# Reading mutations in a minibinder against a DUF305 protein

The target is a DUF305 domain-containing protein from Cupriavidus.

Target sequence: MHRSMAPGMNNMMSMQSTGDIDRDFANMMKMHHQMAIDMARTEAEKGKSPEMKRMADDIIKESQRDIRKIDQWLEQRK

Starting binder sequence: PTKEEKIKFTKLELKKAIKIIIFTPLQLKEAIEMYKETVEEKKKAKATEEDVKEKKDWVEKVINNLKVHIAQLKYIKNYLKAVLAES

Predicted structure:
Amino acid sequence: MHRSMAPGMNNMMSMQSTGDIDRDFANMMKMHHQMAIDMARTEAEKGKSPEMKRMADDIIKESQRDIRKIDQWLEQRK
Amino acid sequence: PTKEEKIKFTKLELKKAIKIIIFTPLQLKEAIEMYKETVEEKKKAKATEEDVKEKKDWVEKVINNLKVHIAQLKYIKNYLKAVLAES
């Protein structure tokens, strides 16, 4: 197995090159949900708008749930 | 999973991605307003150059996040097209 080891970029490229496009898609969605969580945490911490902070909290909770569902789906495909 | 299960999953991911795309421009507007306020506070010696840089960095981060989320939407759409084309 040949892999480039630049961590963030190689993880994305490896996910796209596995040959199982359904698994690649699920893994990509999980990474994008983590990114959404990071974005929302910055808003919850540093934002001024109470409504925006409430939306950010909802995004965090929903995205964490979605990651767990994706992990369950990936485990079942083994 | 079946073709129908993949379509359902992908449509749910699309809806979530749209919600994030709606949120991110609002976050950008807020970040830009906070940056402008901090620039004015610096003129009055009520904020530092480091405070201005922090707000500018936050604006840039939100812009980059928006670009990534737009790319995510395209990726989801392309995957849905691939699933719909399955025999």
């Amino acid at each position: 197995m040949h892999r480039s080891m630049a961590p963030g970029m190689n993880n994305m490229m490896s996910m796209q090159s596995t040959g199982d496009i359904d698994r690649d898609f699920a893994n990509m969605m999980k990474m994008h949900h983590q990114m959404a969580i990071d974005m929302a945490r910055t808003e919850a911490e540093k934002g001024k708008s109470p409504e925006m902070k409430r939306m950010a909290d909802d995004i965090i909770k929903e995205s964490q749930r979605d990651i767990r569902k994706i992990d369950q789906w990936l485990e079942q495909r083994k | 999973p079946t073709k129908e299960e993949k379509i359902k999953f992908t449509k749910l991911e699309l809806k979530k991605a749209i919600k994030i795309i709606i949120f991110t421009p609002l976050q950008l507007k807020e970040a830009i307003e906070m940056y402008k306020e901090t620039v004015e506070e610096k003129k009055k010696a009520k904020a530092t150059e480091e405070d201005v840089k922090e707000k500018k960095d936050w604006v840039e981060k939100v812009i980059n996040n928006l670009k990534v989320h737009i790319a995510q939407l395209k990726y989801i759409k392309n995957y849905l097209k691939a699933v719909l084309a399955e025999s």

Every structure and binding outcome here is a computational prediction, and none comes from an assay.

## Trial 1: F23V

Q: Binder F23 nestles among target M39, E43, M52, M55 and I59. Can a small valine stand in?

A: F23V is predicted to be harmless, and the starting design remains the parent. Valine reaches only target M55. Contacts shift elsewhere, including binder W58 meeting target M39, which may compensate.

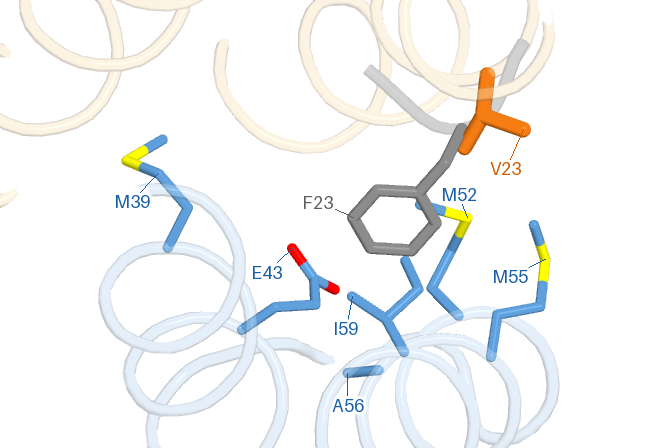
F23V near target M39, M52, M55 and I59, with the old side chain gray, the new one orange and target residues blue. These views use one predicted model apiece and draw its polar contacts as dashes; the text counts only contacts that most of the models share.

## Trial 2: I76Y

Q: Binder I76, on the second helix, lies against target F25 and M29. What does tyrosine do here?

A: It underperforms in silico and is dropped. Tyrosine keeps those partners and adds target H32, so its bulk or hydroxyl may be a poor match for this greasy spot.

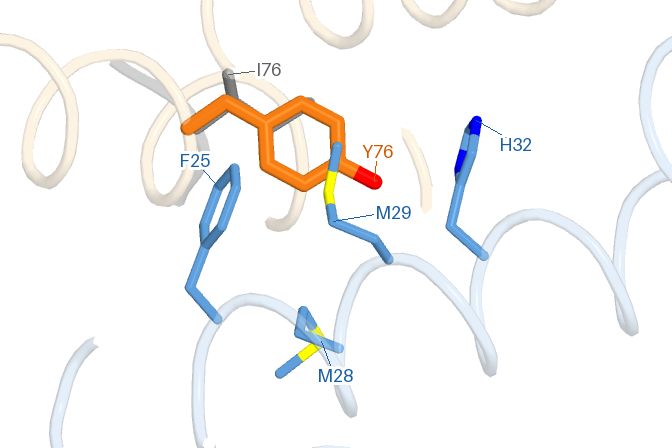
I76Y beside target F25, M28, M29 and H32.

## Trial 3: Y79L

Q: Binder Y79 touches target I21, D22 and F25 and hydrogen-bonds to D22. Will leucine serve?

A: Y79L is predicted to weaken binding greatly, so tyrosine stays. Leucine retains only target F25, and binder Y75 loses its own contact there. Both the ring's reach and its hydroxyl probably matter.

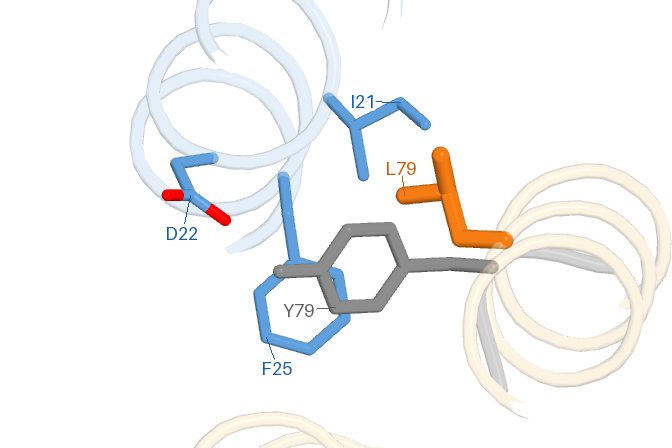
Y79L with target I21, D22 and F25.

## Trial 4: E13Q

Q: On the first helix, binder E13 rests on target M29 and hydrogen-bonds to H33. What if its acid becomes an amide?

A: E13Q outperforms in silico and becomes the parent. Glutamine keeps those contacts and adds a hydrogen bond to target D66. A neutral donor plausibly suits that acidic neighbour better than another negative charge.

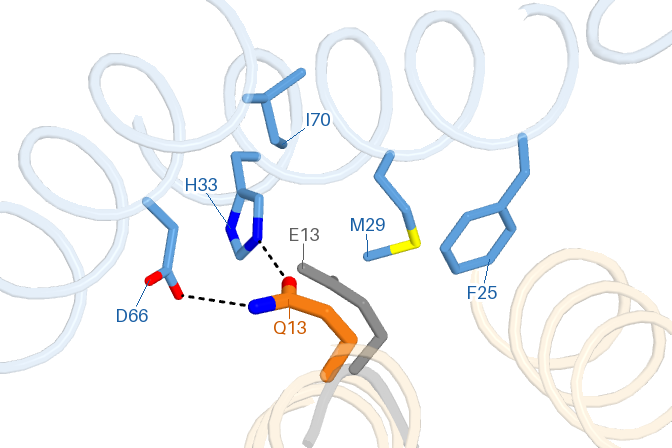
E13Q among target M29, H33 and D66.

## Trial 5: Q13E and H69F

Q: Binder Q13 contacts target M29, H33 and D66, while binder H69 touches target M35. What follows from restoring glutamate at 13 and placing phenylalanine at 69?

A: The pair is predicted to be helpful and is carried forward. E13 again faces the like charge of target D66, but F69 spreads across target H32, M35, A36 and M39. This parent differs from the start only by H69F, so that mutation earns the credit, probably by covering a largely nonpolar patch.

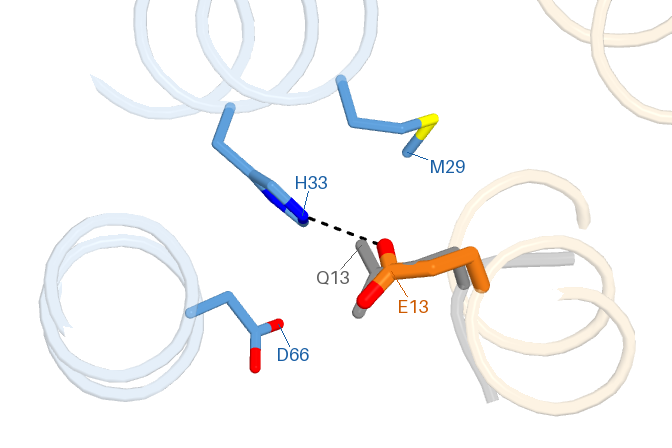
Q13E beside target M29, H33 and D66.

## Trial 6: P1F and A71W

Q: Binder P1 sits against target W73, and binder A71 just grazes target M12. Do large aromatics make a difference?

A: Together they leave predicted binding about the same, and the parent stands. F1 still meets target W73, while W71 contacts target M12 and M28. Extra contact need not bring a gain.

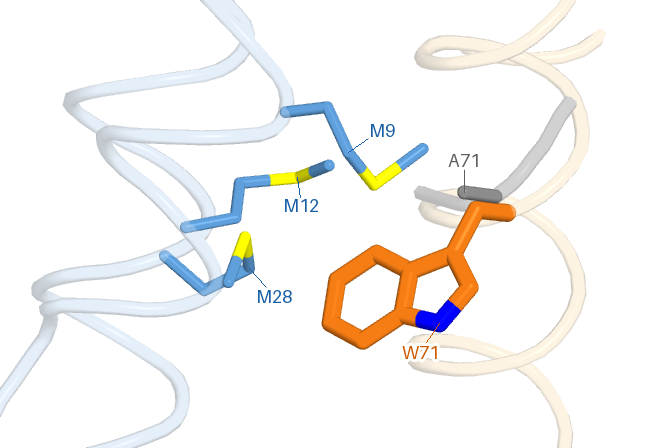
A71W near target M9, M12 and M28.

## Trial 7: K19M and A82Q

Q: Binder K19 has no lasting partner in this parent, and binder A82 only brushes target I21. How do methionine and glutamine fare, respectively?

A: They are predicted to be harmless but are not kept. M19 remains unengaged and Q82 leans on target I21, suggesting that both positions are peripheral.

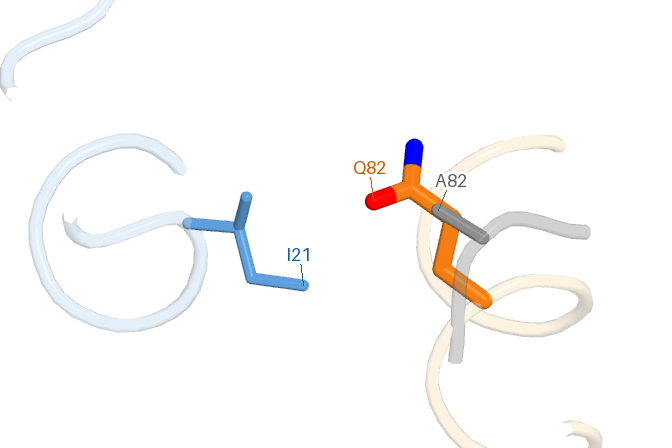
A82Q next to target I21.

## Trial 8: V68Y

Q: Binder V68 touches target M35. What happens with the much larger tyrosine?

A: It ties with the parent in silico, so valine stays. The ring meets target H32 as well as M35, so there seems to be room, with little reward for filling it.

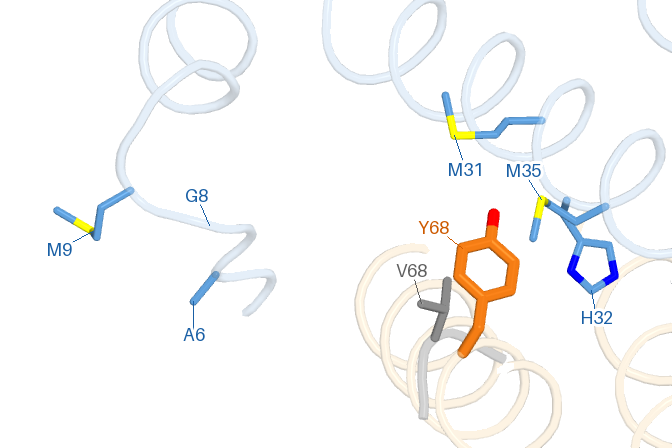
V68Y near target M31, H32 and M35.

## Trial 9: K16G

Q: Binder K16 forms a salt bridge with target D66. What if glycine removes the side chain?

A: Predicted binding hardly moves, and the parent is retained. The bridge disappears, but perhaps it is worth little, as is common when water competes for charged groups.

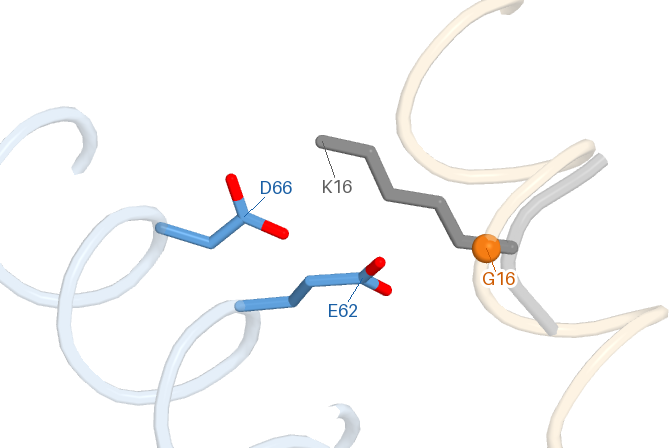
K16G with target E62 and D66.

## Trial 10: P25V

Q: Binder P25 lies within the first helix and has no stable contact with the target. Can valine matter there?

A: P25V is predicted to strengthen binding and joins the parent. Valine has no steady partner either, but binder Q27 and W58 gain hydrogen bonds to target T42, and binder F23 reaches target A56. Proline interrupts helical hydrogen bonding, so replacing it may steady the helix. The same contacts appear with V68Y without benefit, so they cannot be the whole explanation.

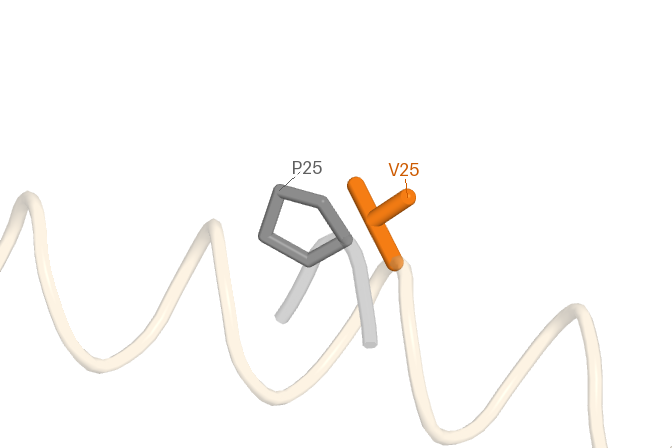
P25V, with no target residue near enough to draw.

## Trial 11: E13Q and A82K

Q: Binder E13 contacts target M29 and H33 near the acidic D66, while binder A82 has no regular partner. What do glutamine at 13 and lysine at 82 do now?

A: The pair is predicted to be neutral, leaving the parent in place. Q13 hydrogen-bonds to target D66 and K82 touches target I21, but the hydrogen bonds to target T42 vanish. Either glutamine's earlier benefit depends on the background or lysine offsets it.

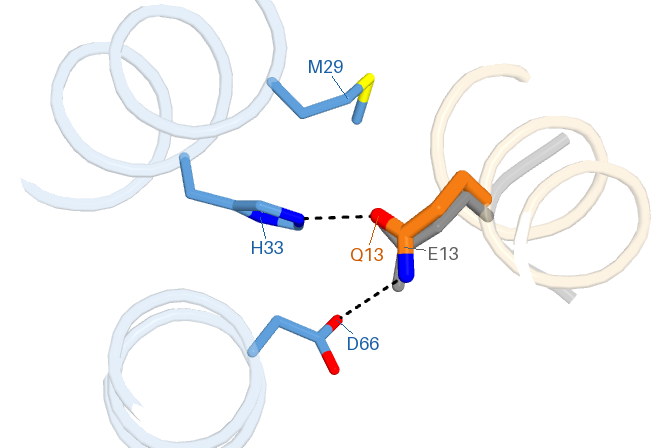
E13Q with target M29, H33 and D66.

## Trial 12: F9M

Q: Binder F9 presses against target F25 and I70. Can methionine replace the ring?

A: F9M is predicted to be harmless, though it is not adopted. Methionine keeps target F25 and loses I70, so a flexible hydrophobic chain seems sufficient.

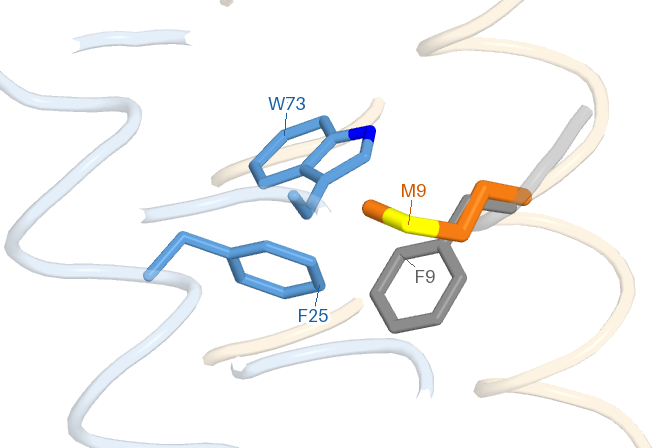
F9M near target F25 and W73, with the old binder laid onto the new pose.

## Trial 13: I20Y and Q72D

Q: Binder I20 touches target H32, and binder Q72 contacts target M28 and hydrogen-bonds to H32. What comes of tyrosine at 20 with aspartate at 72?

A: The variant matches the parent in silico and does not replace it. Y20 lies against target H32, H33, A36 and I59 and hydrogen-bonds to H33 and S63. D72 hydrogen-bonds to target N11 and H32 but leaves M28. The mutations may each be neutral, or they may cancel.

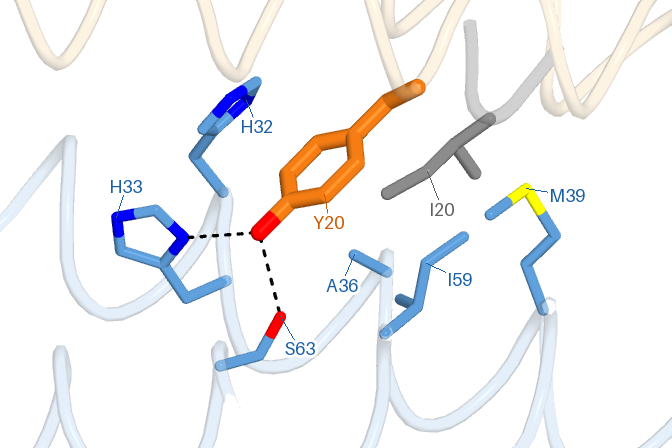
I20Y among target H32, H33, A36, I59 and S63.

## Trial 14: E37D

Q: Binder E37 makes a salt bridge with target K48. Does shortening the acid matter?

A: Little changes in predicted binding, and E37 stays. Aspartate loses the bridge, which therefore looks dispensable.

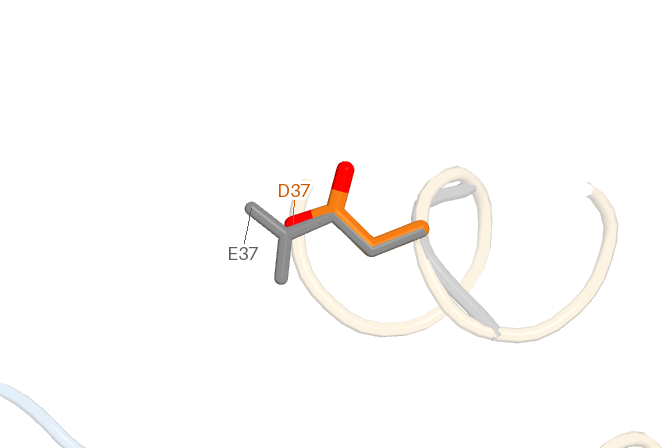
E37D, with the old binder laid onto the new pose and no target residue close enough to show.

## Trial 15: M34E

Q: Binder M34 lies along target K48. How does glutamate fare beside that positive charge?

A: M34E is predicted to be harmless, and the parent carries on. Glutamate forms no lasting contact, perhaps favoring water over the lysine.

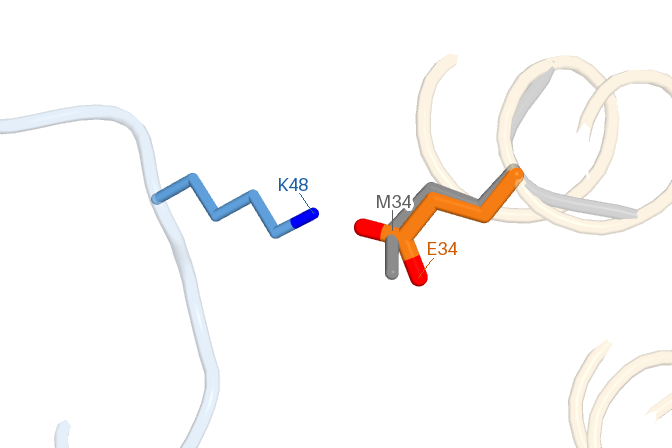
M34E near target K48, with the old binder overlaid on the new pose.

## Trial 16: I20L

Q: Binder I20 rests against target H32. What does its isomer leucine change?

A: The designs are about level in silico, so isoleucine remains. Leucine meets target A36 and I59 instead, and binder F69 loses target H32, apparently an even trade.

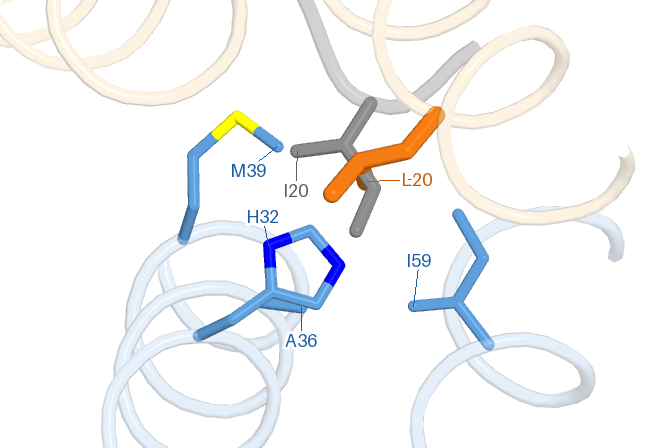
I20L among target H32, A36, M39 and I59.

## Trial 17: E13D and Q72E

Q: Binder E13 and Q72 hydrogen-bond to target H33 and H32, respectively, and touch target M29 and M28. What if the first is shortened and the second made acidic?

A: The pair is predicted to be very harmful and is discarded. The binder cannot be placed reliably, so contacts offer no explanation. Disturbed bonding to the histidines is possible, but neither mutation can be blamed alone, and an acid at 72 is tolerated alongside I20Y.

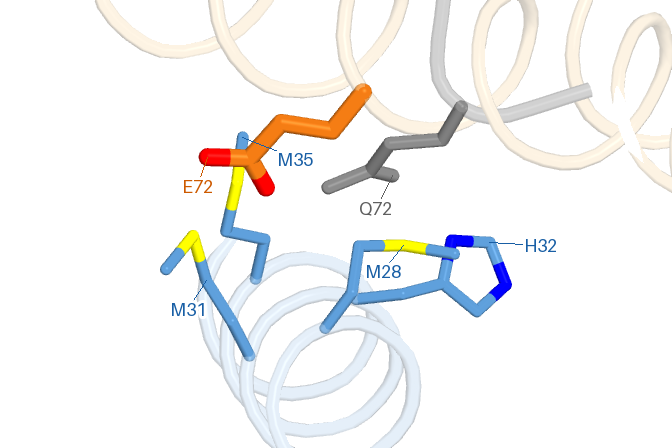
Q72E near target M28, M31, H32 and M35, with the variant laid onto the earlier design's pose.

## The best design and what the target wants

The best design carries H69F and P25V and far outperforms the start in silico.

Final binder sequence: PTKEEKIKFTKLELKKAIKIIIFTVLQLKEAIEMYKETVEEKKKAKATEEDVKEKKDWVEKVINNLKVFIAQLKYIKNYLKAVLAES

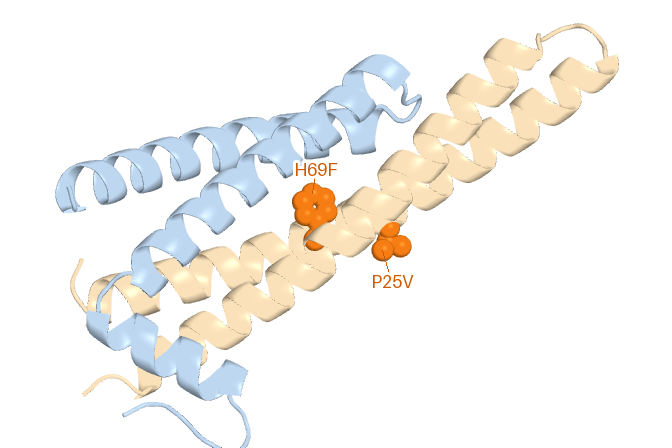
The final complex, with the target pale blue, the binder pale orange and side chains that differ from the start as orange spheres.

The predictions favor hydrophobic cover over this target's methionine-rich helices. On the binder's second helix, that means phenylalanine at 69 against target M35, A36 and M39, isoleucine at 76 against target F25 and M29, and tyrosine at 79 reaching target F25 and D22.

On the first helix, they favor valine over proline at 25. Glutamate or glutamine at binder 13 pairs with target H33, while binder Q72 engages the neighbouring H32. Binder positions 9 and 23 each accept a smaller hydrophobic residue, and the salt bridges from binder 16 and 37 appear individually expendable.

The predictions argue against Y79L, I76Y and the combination of E13D with Q72E, and they show no clear reward for added bulk at binder positions 1, 68, 71 or 82.